# Nanobody substitutions against a SUKH-4 immunity protein

The target was a SUKH-4 immunity protein from *Actinocatenispora thailandica*, possibly one domain of it. The site lay across helices, strands and loops, and the binder was a 116-residue nanobody, numbered sequentially along its chain.

Target sequence: MFLANEGLPEQDLLVEYCDWQNVSSIDIGSNSFLSIGNAGDEILGIDTTTARVVAISRIDADIAYIASSVITFAALLEAFTRRYPFLPDKSGPDGFVHAADEFKSELQRIDASALSEDPGFWNDLLMDISIGDYCE

Starting nanobody: EVQLQASGGGLVQAGGSLRLSCAASRSTFSVNLTGWYRQAPGKQRELVASIVLAVLTYYPDSVKGRFAISRDNAENTVYLQMNSLKPEDTAVYYCNTINYDGEEFWGQGTQVTVSS

Backbone model:
């Protein structure tokens, strides 16, 4: 709730924000990140020097890119929220592939770098959408 | 083009306080992140504070509890309040901003000297 009031979209499908009092920092090598919540089972982080948004693995501290800025991250989440649930528009399993492709096009318009990692946060989500995992 | 100016440095006795300002030449750019850095002679530049979304702040352990960053949205100015200053805090202090389109701007530095 607090971070949503500061301009981040409310979201309970892709990310969960922590309470204001629970924002902490994490050092990984020479880099530091603000821990602002969870992206699935990973830590949702903001790079303290670039404001890039990342997911940080709790297992090996590997860093997955999410967005180039906090504002871009908000726009990507709003695009997801606007399209959810992802329903096939006509027939068969190709309907979910079409829904995923349309979302992919919008993600690229918002932040071309969001799809730079494959596997990656958005590319994995697009795969899940394409097989019908986000239709309800 | 946005130009940044860091100001407020000077000479202060150990245990004293200073407040630095980072002001942009234009108020038309949305600022996503402001960072304060310092560089002592012969040392690498290091981050000492950053602020994201006007409320999310970060401090390394060396200054946590002594330094406070804040933003005046009306003036598009970011401040660094430095308390309980130590001779080790002696450095040139710089600020940078990253606006919402990802463009980064750096200011000229301001000297802080803490005498023992």

All structures and changes in binding here were predicted, not measured. Each mutant was made from and compared with the template, the best design up to that point.

## Y58S/I98T

Binder Tyr58 (CDR2) lay against target Ser25, Ser32, Leu34 and Thr48, hydrogen-bonding to Ser32, while binder Ile98 (CDR3) touched target Thr50. After Y58S/I98T, the binder was predicted to bind far more loosely. No reliable pose emerged, perhaps because serine could not cover the ring's broad patch.

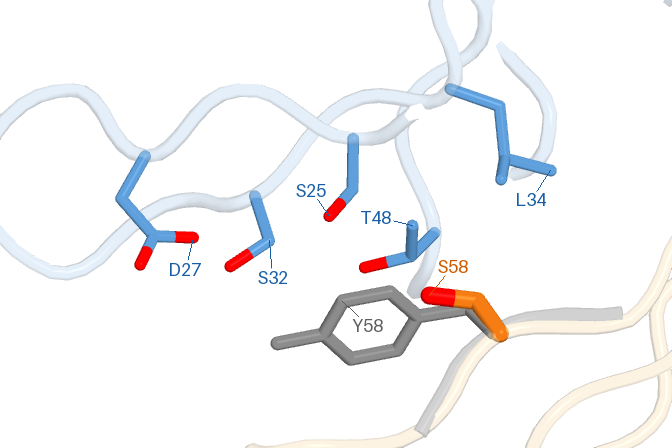
Y58S overlaid on the template's pose near target Ser25, Ser32, Leu34 and Thr48 (old side chain gray, new orange, target blue). The close-ups each come from a single predicted structure, whose polar contacts are dashed; the text counts only contacts that most of the models share.

## N32E/A54K

Binder Asn32 (CDR1) grazed target Ala51, Ser69 and Val70, and binder Ala54 (CDR2) had no stable contact. With N32E/A54K in place, the binder outperformed the template in predicted binding and replaced it. Glu32 packed against all three and hydrogen-bonded to the backbone of target Val70 and Ile71, while Lys54 found no steady partner. Glutamate's longer reach probably helped, though neither substitution was tested alone.

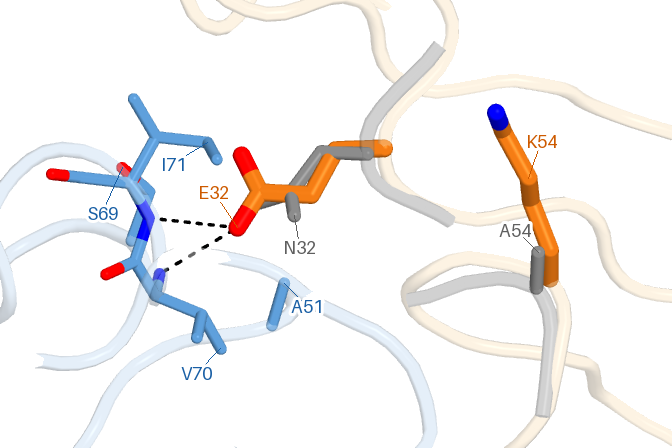
N32E/A54K with target Ala51, Ser69, Val70 and Ile71.

## V55K/Y100I

Binder Val55 (CDR2) touched target Phe2 and Glu6, and binder Tyr100 (CDR3) touched target Ile71. The predicted bottom line on V55K/Y100I was essentially unaffected binding, so the template stayed. Lys55 met target Trp20 and hydrogen-bonded through its backbone to Glu6. Ile100 kept the Ile71 contact, suggesting that a ring was unnecessary there.

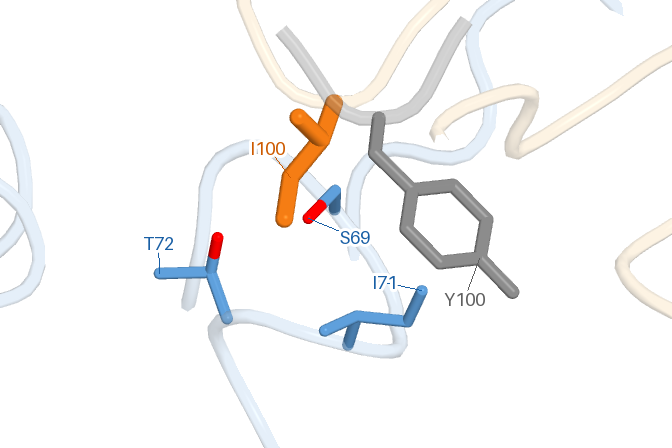
Y100I with target Ser69, Ile71 and Thr72.

## V52Y/I98L/Y100R

Binder Val52 (CDR2) brushed target Ile46 and Val70, while binder Ile98 and Tyr100 rested on target Thr50 and Ile71, respectively. This mutant was expected to show far weaker binding than the template. Its placement was uncertain, and tyrosine may have been too bulky for position 52.

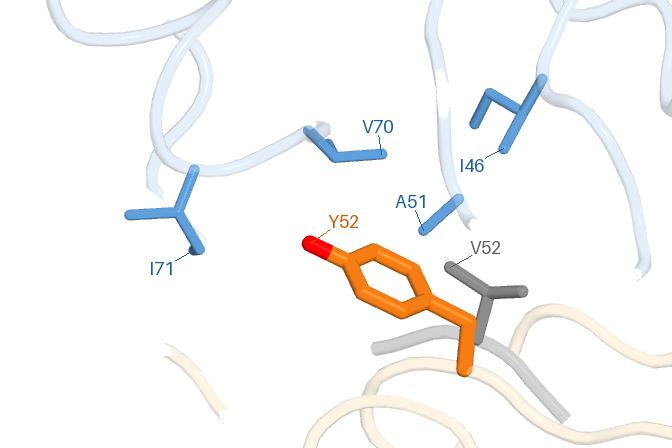
V52Y overlaid on the template's pose near target Ile46 and Val70.

## V55N/L56P/T57S

In the binder's CDR2, Val55 touched target Phe2 and Glu6, Leu56 touched target Leu3 and Val23, and Thr57 grazed target Leu34. After these substitutions, modelled binding was much looser, with no dependable pose. Proline may have distorted the loop while removing leucine's hydrophobic contacts.

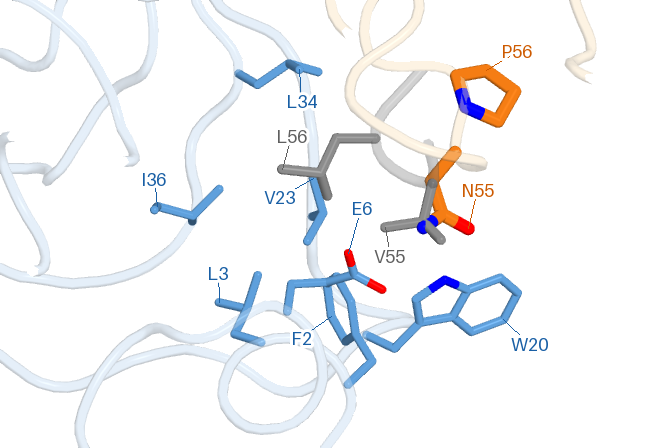
L56P/V55N overlaid on the template's pose near target Phe2, Leu3, Glu6 and Val23.

## L33Q/V55K/Y100I

Binder Leu33 (CDR1) packed against target Thr49, Thr50 and Ala51, while binder Val55 still met target Phe2 and Glu6, and binder Tyr100 met target Ile71. With all three replaced, the binder was predicted to underperform the template badly and had no trustworthy pose. Since V55K/Y100I alone had been neutral, L33Q was implicated, presumably because a polar amide suited that patch poorly.

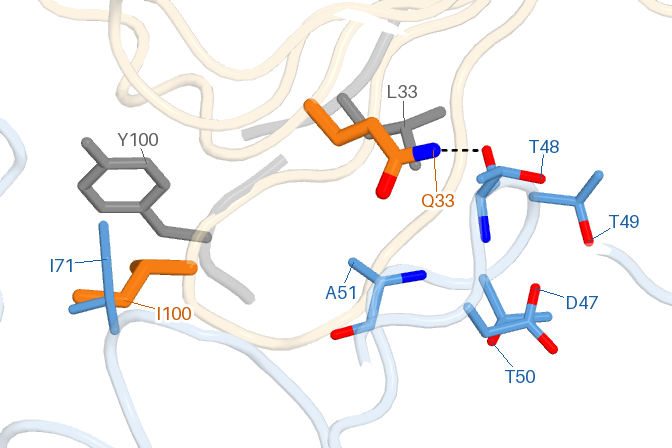
L33Q/Y100I with target Thr49, Thr50, Ala51 and Ile71.

## V52I/V55S/I98V

Binder Val52 skimmed target Ile46 and Val70, binder Val55 touched target Phe2 and Glu6, and binder Ile98 touched target Thr50. The computed verdict was improved binding, making this mutant the template. Ile52 packed against Ile46, Ser55 hydrogen-bonded to Glu6 through backbone and side chain, and Val98 only grazed target Thr49 and Thr50. An extra carbon at 52 and a hydroxyl facing the acid plausibly outweighed the lost packing.

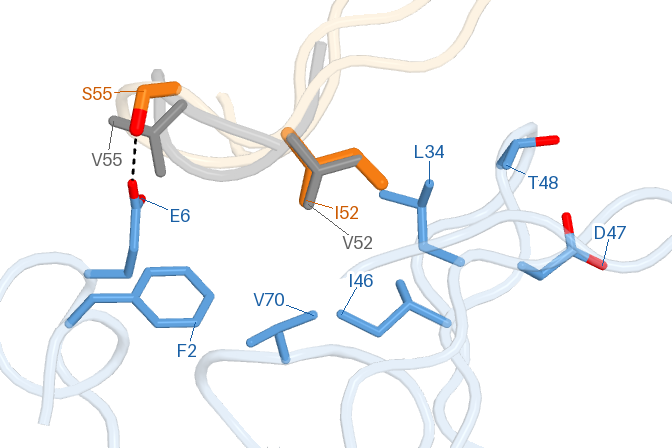
V52I/V55S with target Glu6, Ile46 and Val70.

## S50L/L53Y

In CDR2, binder Ser50 hydrogen-bonded to the backbone of target Thr48, and binder Leu53 touched target Glu6, Val70 and Ile71. The mutant was expected to bind far more weakly than the template. Leu50 met target Leu34 and Thr48 without the hydrogen bond, and Tyr53 reached target Gly7, Leu8, Val70, Ile71 and Ala74. The added bulk apparently shifted the pose, and binder Leu33 lost target Thr49 and Thr50.

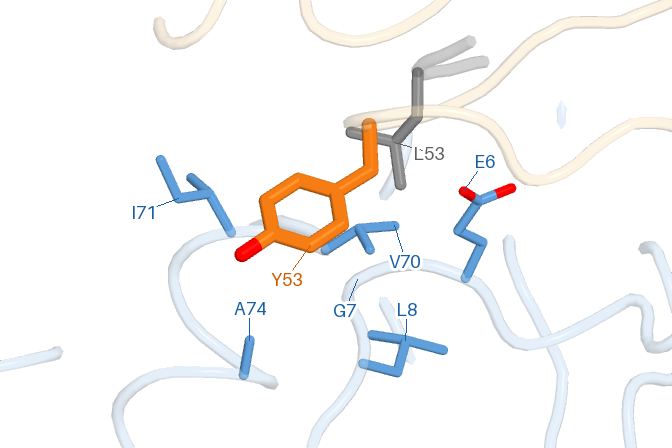
L53Y with target Gly7, Leu8, Val70, Ile71 and Ala74.

## L56W/Y100W

Binder Leu56 lay against target Leu3 and Glu6, and binder Tyr100 against target Ile71. After L56W/Y100W, the binder was predicted to bind much more loosely. It could not be placed reliably, and either large indole may have crowded the interface.

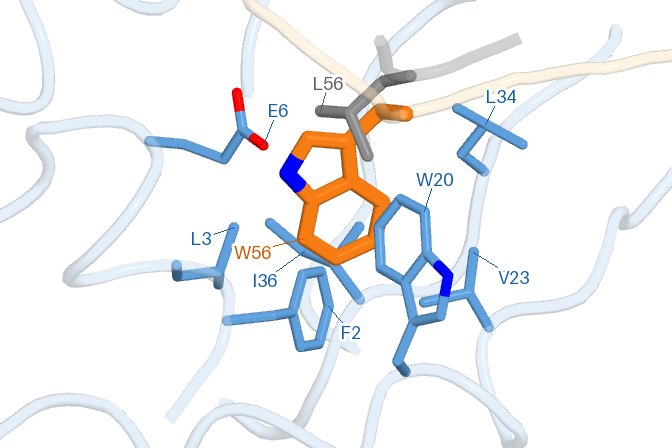
L56W with target Leu3, Glu6, Trp20 and Val23.

## V31A/T34A/Y100E

Binder Val31 and Thr34 (CDR1) lacked stable target contacts, while binder Tyr100 touched target Ile71. With these substitutions in place, the binder beat the template in predicted binding and succeeded it. Neither alanine engaged the target, Glu100 kept the Ile71 contact, and binder Glu32 now packed there too. These small contact changes did not clearly explain the gain.

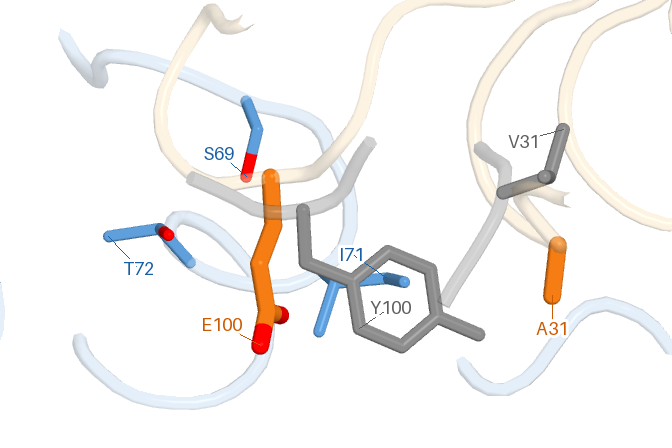
Y100E/V31A with target Ser69, Ile71 and Thr72.

## L53N/L56Y

Binder Leu53 touched target Glu6 and Val70, and binder Leu56 touched target Leu3. The prediction for L53N/L56Y came down to far poorer binding, without a credible pose. Asparagine may have been too polar beside Val70, or tyrosine too large beside Leu3.

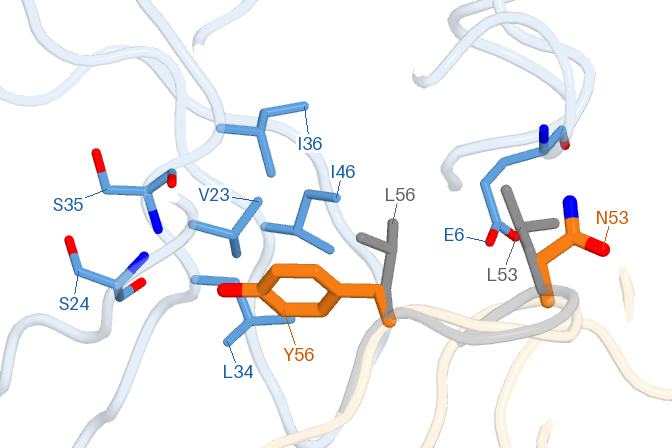
L56Y/L53N overlaid on the template's pose near target Glu6, Val23 and Leu34.

## S50L/I52A/Y58F

Binder Ser50 bonded to target Thr48's backbone, binder Ile52 touched target Ile46, and binder Tyr58 covered its patch around target Ser32. This mutant was expected to show much weaker binding than the template. No firm pose was found, plausibly because two hydrogen-bonding hydroxyls vanished along with isoleucine's packing.

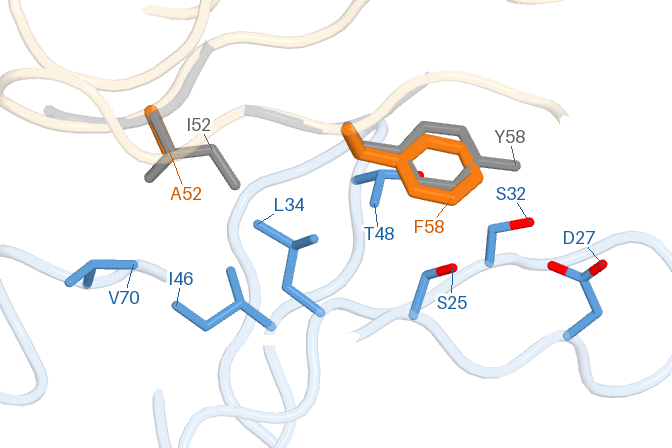
Y58F/I52A overlaid on the template's pose near target Ser32, Leu34 and Ile46.

## L33Q/E100D

Binder Leu33 rested on target Thr49, Thr50 and Ala51, and binder Glu100 on target Ile71. After L33Q/E100D, the binder was predicted to bind more loosely. Gln33 hydrogen-bonded to target Thr48's backbone but kept only Thr49 of leucine's partners, and the shorter Asp100 scarcely reached Ile71. The new bond seemingly did not repay the lost packing.

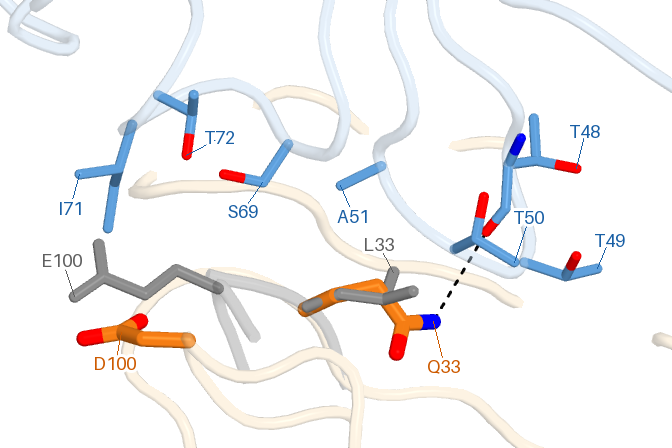
L33Q/E100D with target Thr48, Thr49, Thr50 and Ile71.

## S50D/S55G/T57V

Binder Ser50 and Ser55 hydrogen-bonded to target Thr48 and Glu6, respectively, and binder Thr57 brushed target Leu34. With all three changed, the binder fell far short of the template in modelled binding. Its pose was unresolved, perhaps because aspartate fitted poorly against the target backbone and glycine offered Glu6 no hydroxyl.

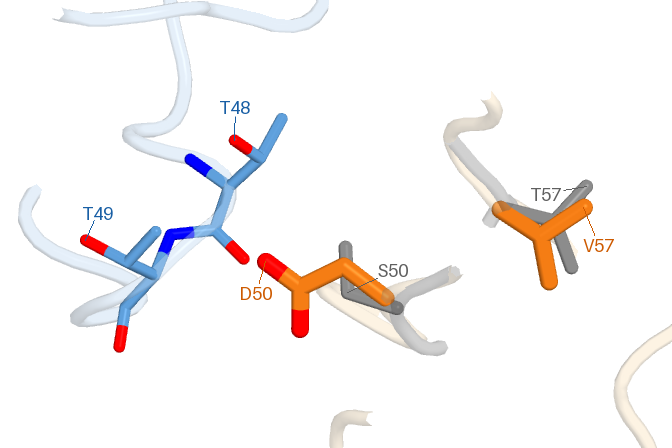
S50D/T57V overlaid on the template's pose near target Thr48 and Thr49.

## E32R/S50E

Binder Glu32 packed against target Ala51 and Ser69 to Ile71, bonding to the backbone of Val70 and Ile71, while binder Ser50 bonded to target Thr48. The predicted bottom line was far poorer binding, with no convincing pose. Arginine's side chain could not accept hydrogen bonds from backbone amides, and glutamate may have overfilled position 50.

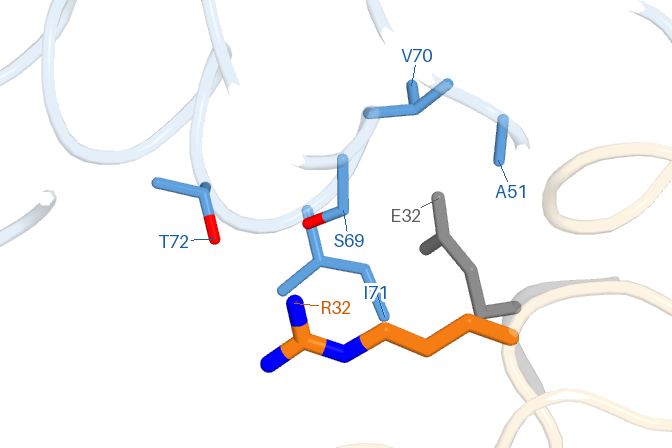
E32R overlaid on the template's pose near target Ser69, Val70 and Ile71.

## The resulting design

The best design combined N32E/A54K, V52I/V55S/I98V and V31A/T34A/Y100E. It had a confidently modelled interface and far better predicted binding than the start.

Final nanobody: EVQLQASGGGLVQAGGSLRLSCAASRSTFSAELAGWYRQAPGKQRELVASIILKSLTYYPDSVKGRFAISRDNAENTVYLQMNSLKPEDTAVYYCNTVNEDGEEFWGQGTQVTVSS

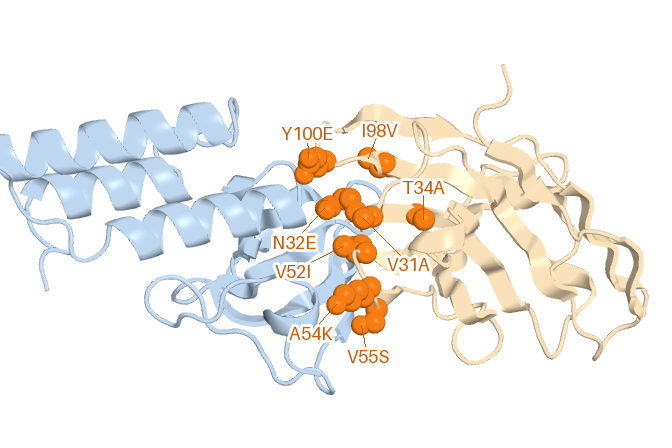
The final complex, with target pale blue, binder pale orange and substituted side chains as orange spheres.

## What the target wanted

The predictions favored an interface carried by CDR1 and CDR2, although grouped substitutions left most individual contributions uncertain. In CDR1, they favored a glutamate at 32 for the backbone of target Val70 and Ile71, and a leucine at 33 against target Thr49 to Ala51.

In CDR2, they favored small hydroxyl side chains at 50 and 55 for target Thr48 and Glu6. Medium aliphatic residues suited 52, 53 and 56, facing target Ile46, Val70 and Leu3, respectively, and tyrosine suited 58, bonding to target Ser32. Binder Lys54 also ended up hydrogen-bonded to target Asn5 and Glu6, while binder position 100 tolerated tyrosine, isoleucine or glutamate against target Ile71.

The predictions argued against replacing binder Ser50 or Tyr58, and against aromatics at 52, 53 or 56, proline at 56, polar amides at 33 or 53, and arginine at 32.